# Designing a minibinder against Csn2

The target is the type II-A CRISPR-associated protein Csn2 from Clostridia.

Target sequence: MKLVHVDLEKPIAIHRNCPTEWIIESPELFLKYVEQLQKQNQGEEGNFVLSKADTELNMKRDVELVLTPFSLDFADHRIQKRLFTELVKSAQNEEMFLETQRIIAELKKYIYQLEAASGYELEQNEEIDLSALLKLMGVQTETEKEMGLLEKLTQYIKVMAELLQKELVILINIRSYLNETQINKFSQMACYYEISLLFIENIQRDFSNQREYYIIDKDGCDVY

Starting binder sequence: SDDNRPLTKLGRKAHLALVNAAEAPEEDRESVLRRLFGEILEDALAADRRQTFTASIRRRLTKVAARYFGEGSPAYSVAVAGLTALHDAFG

The predicted pose of the binder on its target:
Amino acid sequence: MKLVHVDLEKPIAIHRNCPTEWIIESPELFLKYVEQLQKQNQGEEGNFVLSKADTELNMKRDVELVLTPFSLDFADHRIQKRLFTELVKSAQNEEMFLETQRIIAELKKYIYQLEAASGYELEQNEEIDLSALLKLMGVQTETEKEMGLLEKLTQYIKVMAELLQKELVILINIRSYLNETQINKFSQMACYYEISLLFIENIQRDFSNQREYYIIDKDGCDVY
Amino acid sequence: SDDNRPLTKLGRKAHLALVNAAEAPEEDRESVLRRLFGEILEDALAADRRQTFTASIRRRLTKVAARYFGEGSPAYSVAVAGLTALHDAFG
């Protein structure tokens, strides 16, 4: 996987088993590149090209951009839509079909009993929208309120990889919140979930054989 | 000063073509560039939607080609010809 931009001296290589840190020491260039990434992640045109096996990836569909660890939302509309799609498929599979039909019949029976008790003649839909039922019940992934940041990020990239099928997670300044042991564990979990990581930082905090580095210094010169 | 205008869809396809050719063995770069720019041009001419490849995009990607292949190399000359053909058709 490669991230390219017309102003970069060479492509930024991104490997599944070896995360890359992109160090941008210039505040002006940091703003320039991060703002362009955000715009392209929202579907606007831009100067970044993400490539896998010589084929262009979609910066909106295939990339998750984490600007801050405080905005992670497991009840996000994208996540909920995919979760309900999968649960409805499961409710209609070979193992669950009869139980699903039994539950639907019991709901219809209960409404019939309410009609009989009320003295009104009522109508009801023949089919139940299972997605609407899941929404009514507030079905969502469980997230503990006391979850530490490493655990929260790890669960987030699991959801991004498995549910939203993202190829890359880009994290801005996340090294301000995680020590080297935590970054190494987070990177191992990303490899396990088969999703790539790019860290964008304003300063290099370490030199590790387990990460690759691309540096733009204070003068805007590329170092790698 | 630097032009911060975004590349178009054709601009990004052309940039990726330069990247893919730069990663090919040196002896193959001219043939890879001819194939990729030929495909981009044919697909863009067949498209139902308006395509755009401005003089600014051409100039910026020409600098990229100089950086990847070296000005005066055979690969550079083929890349410039491909970029010029896209600009002539969609400029």

Every structure and binding outcome here comes from computation, not measurement.

## Where helices 1 and 3 meet the target

As a result of H15W/V64F in the binder, predicted affinity falls sharply from that of the starting design, our first reference. H15, in helix 1, lies against the target's V4, H5 and V6, and V64, in helix 3, also touches V6. The variant has no reliable docked position. Two larger rings may crowd this patch, though either could be responsible.

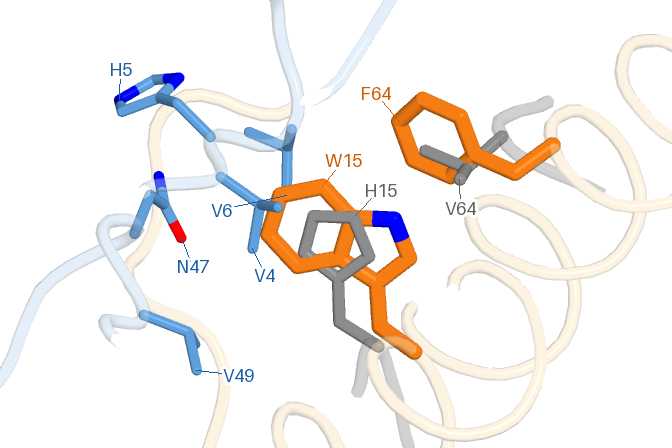
H15W/V64F near the target's V4, H5 and V6, with old side chains gray, new ones orange and target residues blue. Dashes in these pictures mark polar contacts in a single prediction; the text goes by what most predictions agree on, which may be fewer bonds.

With V64M alone, the binder is predicted to hold the target more loosely. Methionine still touches the target's V6, but the binder's R67 loses its hydrogen bond to that residue's backbone. Compact valine may leave its neighbors more room to settle.

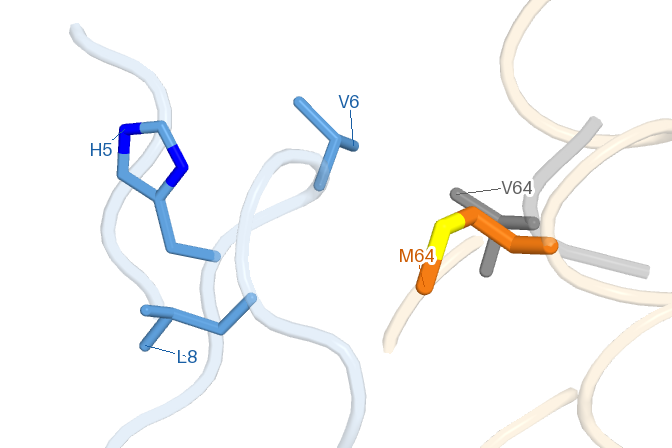
V64M beside the target's H5, V6 and L8.

## The face of helix 1

L16M appears, in the model, to impair binding. Leucine rests on the target's V49, T55 and E56, whereas methionine reaches V49 and S51, and the binder's N20 loses its hydrogen bond to the backbone of the target's D54. Shape seems to matter here as well as hydrophobicity.

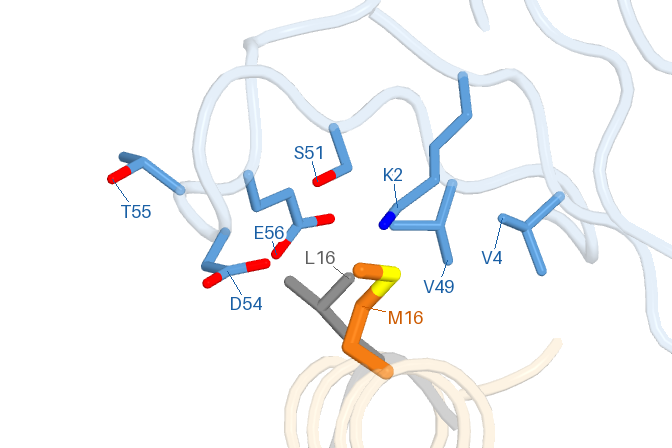
L16M with the target's V49, S51, T55 and E56.

Swapping in R12F is predicted to leave a much weaker binder. Arginine forms salt bridges with the target's E45 and E56 and leans on V49. Phenylalanine cannot pair with these acids, which probably explains why no convincing complex emerges.

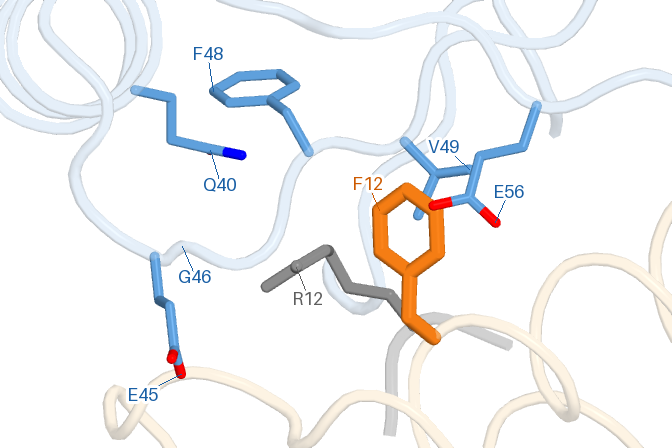
R12F among the target's E45, V49 and E56.

Once N20Q/E23L is in place, the binder is expected to bind far more loosely. In the reference, N20 hydrogen-bonds to the backbone of the target's D54, while E23 forms a salt bridge with the target's K2, despite sitting near the like-charged D54. The variant cannot be placed with certainty. Lengthening the amide or removing the charge could each upset this polar edge.

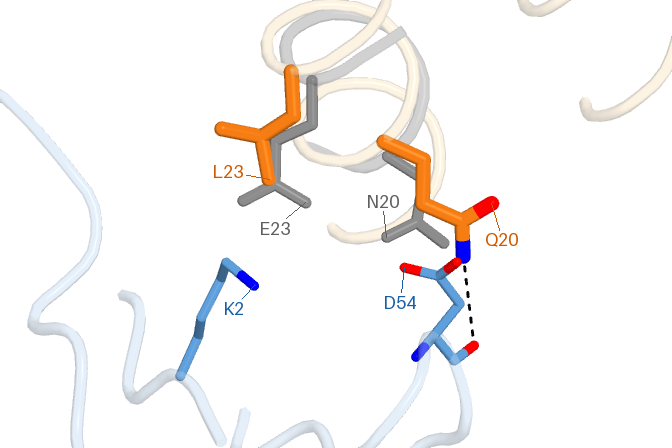
N20Q/E23L near the target's K2 and D54.

## The N-terminal loop and the neighboring helices

Note that L7A/Y68E is expected to weaken the complex greatly. L7, in the binder's N-terminal loop, nestles against the target's V6 and N47 and hydrogen-bonds to N47 through its backbone. Y68, in helix 3, only grazes the target's E9. No dependable pose results. Lost leucine packing and a new acid near E9 are both plausible causes.

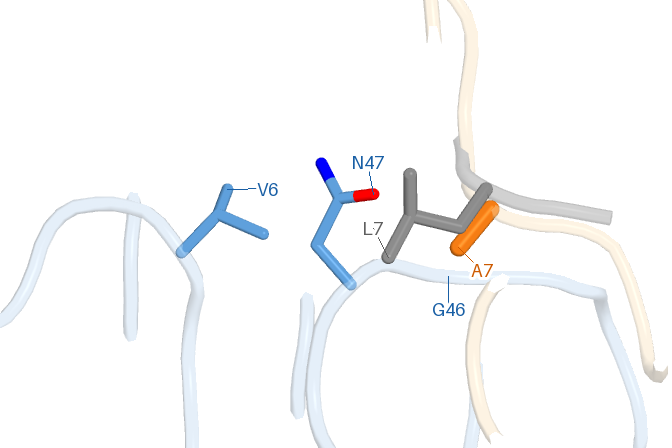
L7A beside the target's V6, G46 and N47.

As a result of P6Q/L16Y, modelled affinity drops steeply. The binder's P6 rests on the target's E45 and G46, and L16 on V49, T55 and E56; the variant has no trustworthy placement. Glutamine may loosen the loop, or tyrosine may be too bulky for leucine's space.

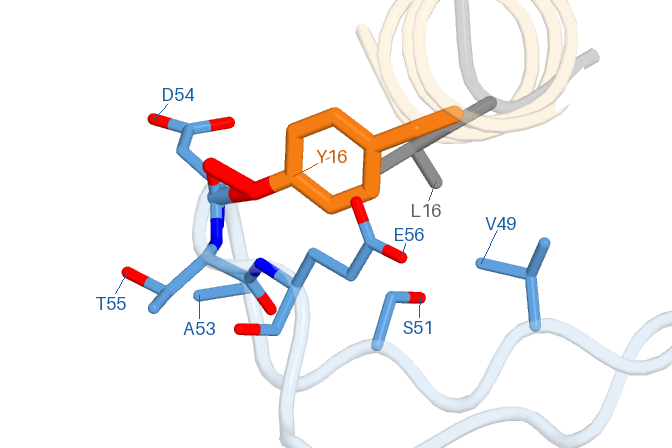
L16Y with the target's V49, S51, T55 and E56.

For V19R/R67A, the prediction is much looser binding, with no clear docking arrangement. V19, in helix 1, makes a nonpolar contact with the target's V4. R67 hydrogen-bonds to the target's backbone at V6, L8 and E9. One swap brings charge to a greasy spot and the other removes those bonds, so their effects cannot be separated.

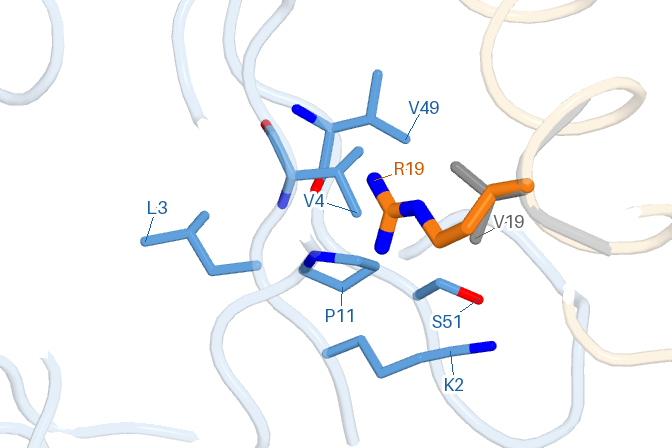
V19R near the target's V4 and P11, with the variant laid onto the reference's pose.

L7N/R12L appears to impair binding severely in the model, which again finds no credible complex. Asparagine puts a polar group where L7 meets the target's V6, and leucine cannot make R12's salt bridges to the target's E45 and E56. The outcome fits that of R12F, although the loop swap may contribute.

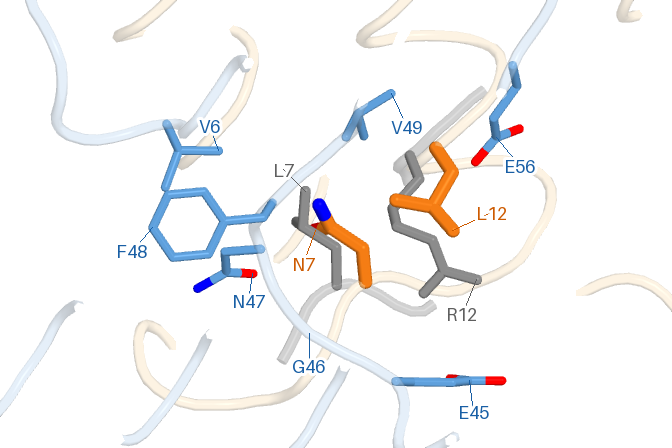
L7N/R12L with the target's V6, E45, N47 and E56.

## Around the target's N47

Swapping in E42D/R60Q is predicted to give a stronger binder, and this variant becomes the reference. Position 42, in helix 2, has no lasting target contact with either acid. At position 60, in helix 3, glutamine keeps arginine's hydrogen bond to the target's N47. Elsewhere, the binder's R5 gains a backbone hydrogen bond to N47, L7 pairs backbone to backbone with the target's G46, and R12 settles against the target's E56. A shorter, neutral side chain at 60 may help the loop seat itself, but neither swap is tested alone.

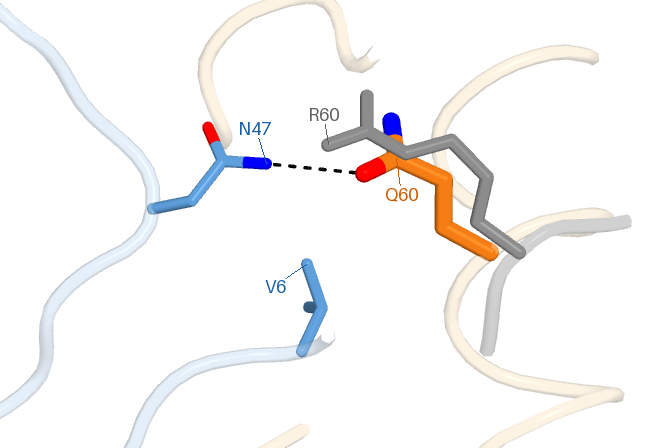
R60Q beside the target's V6 and N47.

Once R5A is introduced, the binder is expected to bind about as before, so the reference keeps R5. This loop residue hydrogen-bonds to the target's N47 through its backbone, which alanine does too. The side chain seems dispensable.

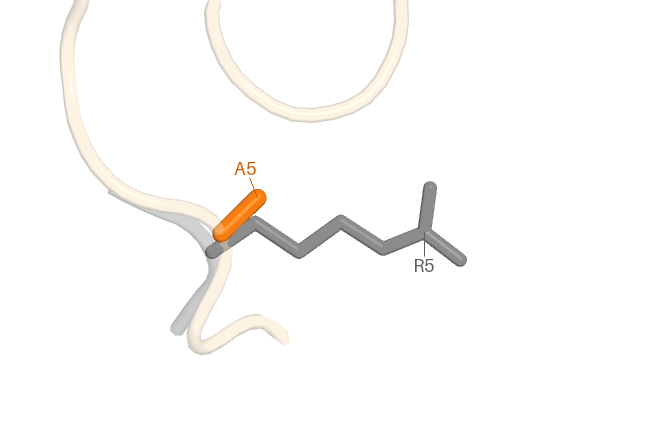
R5A, with no target residue near enough to be drawn.

## Around the target's V49 and P11

H15T is expected to strengthen the complex, and it joins E42D/R60Q in the reference. Histidine lies on the target's V4, H5 and V6; threonine touches V49 instead, and the binder's Y68 now rests on the target's P11. The smaller residue may let the helices seat better, consistent with the predicted loss for H15W/V64F.

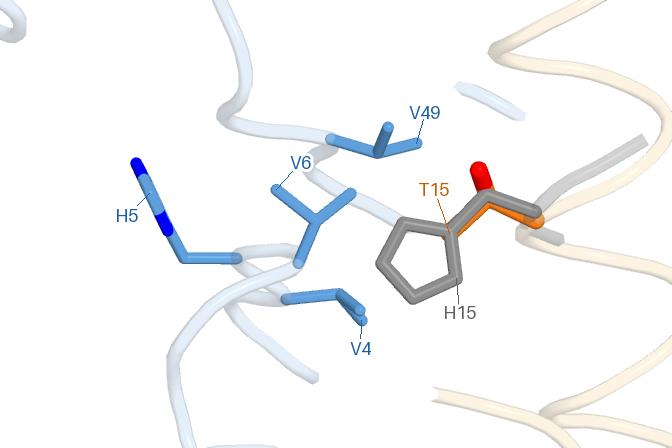
H15T among the target's V4, H5, V6 and V49.

As a result of Y68K, predicted affinity decreases. Lysine trades the ring's contact with the target's P11 for a hydrogen bond to the backbone of E9. The binder's L7 and N20 also gain hydrogen bonds, to the target's N47 and K2 respectively. Exposed hydrogen bonds compete with water, so they may not repay the loss of aromatic packing on proline.

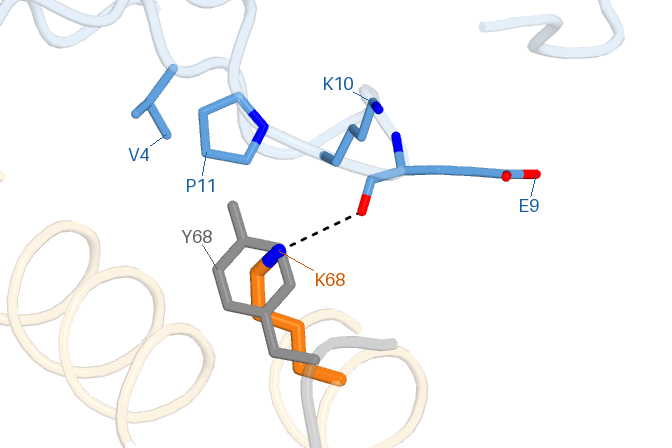
Y68K near the target's E9, K10 and P11.

## Side chains along helix 1 and the loop

With R12E/E23Q, the binder is predicted to bind far more loosely. E12 still touches the target's V49 and E56, but the salt bridges to E45 and E56 vanish, and acid now faces acid at E56. Q23 reduces the salt bridge with the target's K2 to a hydrogen bond. Both may cost something, and the result matches the other variants lacking R12.

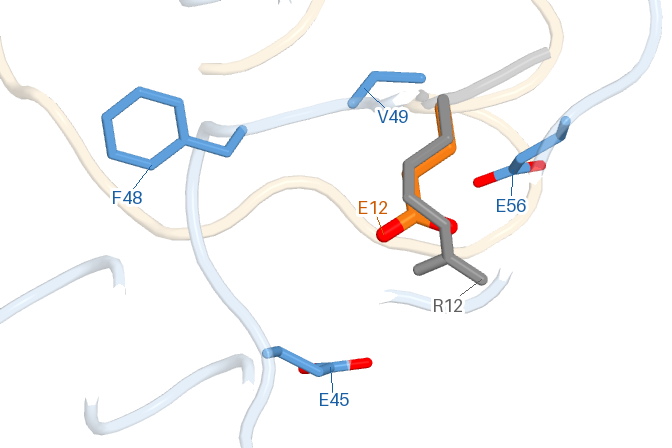
R12E with the target's E45, V49 and E56.

L7S/Q60I appears to impair modelled binding greatly. Serine hydrogen-bonds to the target's G46 and N47 but gives up leucine's packing on V6 and N47. Isoleucine touches V6, as Q60 now does, yet cannot keep its hydrogen bond to N47. Either loss could explain the outcome.

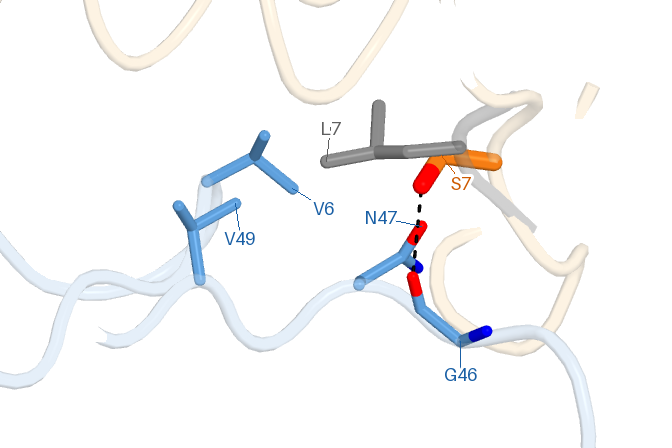
L7S beside the target's V6, G46 and N47.

Swapping in L16A is predicted to leave a far weaker binder. Leucine now covers the target's V49, S51 and E56, while alanine merely brushes S51. The binder's L7 and V19 also lose contact with the target's V6 and P11 respectively, and E23 loses its salt bridge to the target's K2. These scattered losses suggest that L16 seats the whole interface.

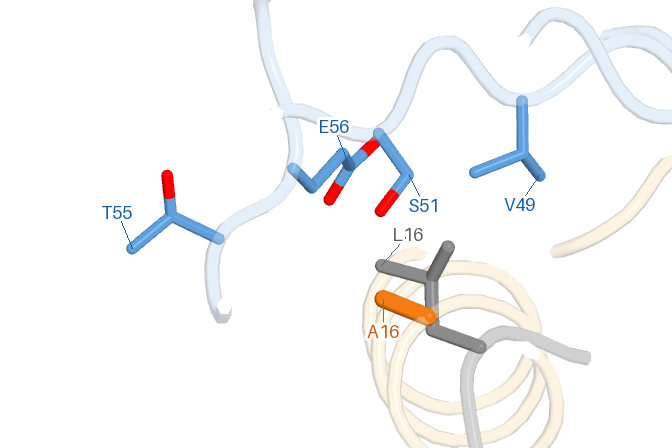
L16A with the target's V49, S51, T55 and E56.

## What the target wants from a binder

The best design carries H15T/E42D/R60Q. It is predicted to bind far better than the starting design, with a confidently modelled interface.

Final binder sequence: SDDNRPLTKLGRKATLALVNAAEAPEEDRESVLRRLFGEILDDALAADRRQTFTASIRRQLTKVAARYFGEGSPAYSVAVAGLTALHDAFG

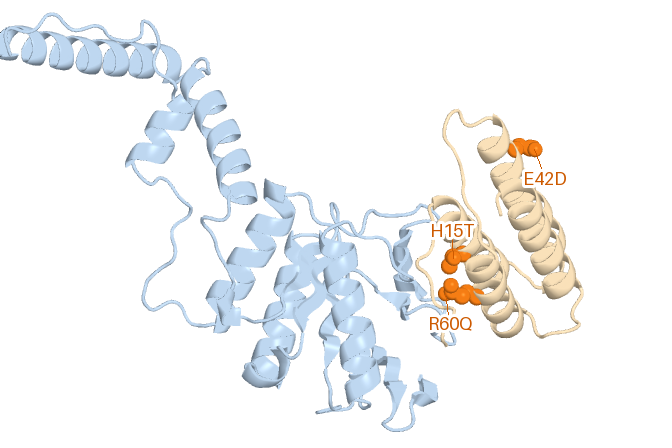
The final complex, with the target pale blue, the binder pale orange and side chains that differ from the start as orange spheres.

On the binder's helix 1, the predictions favor arginine at 12 between the target's E45 and E56, with small threonine at 15 and leucine at 16 against the target's V49. On helix 3, they favor compact valine at 64 on the target's V6 and tyrosine at 68 on its P11.

Other preferences rest on paired swaps and are less certain. These are the binder's P6 and L7 along the target's E45–N47 loop, V19 on the target's V4, N20 and E23 by the target's D54 and K2, Q60 bonding to the target's N47, and R67 bonding to the target's backbone.

The predictions argue against removing the positive charge at binder position 12, shrinking or reshaping L16, adding bulk at 15 or 64, and trading snug nonpolar contacts for extra hydrogen bonds.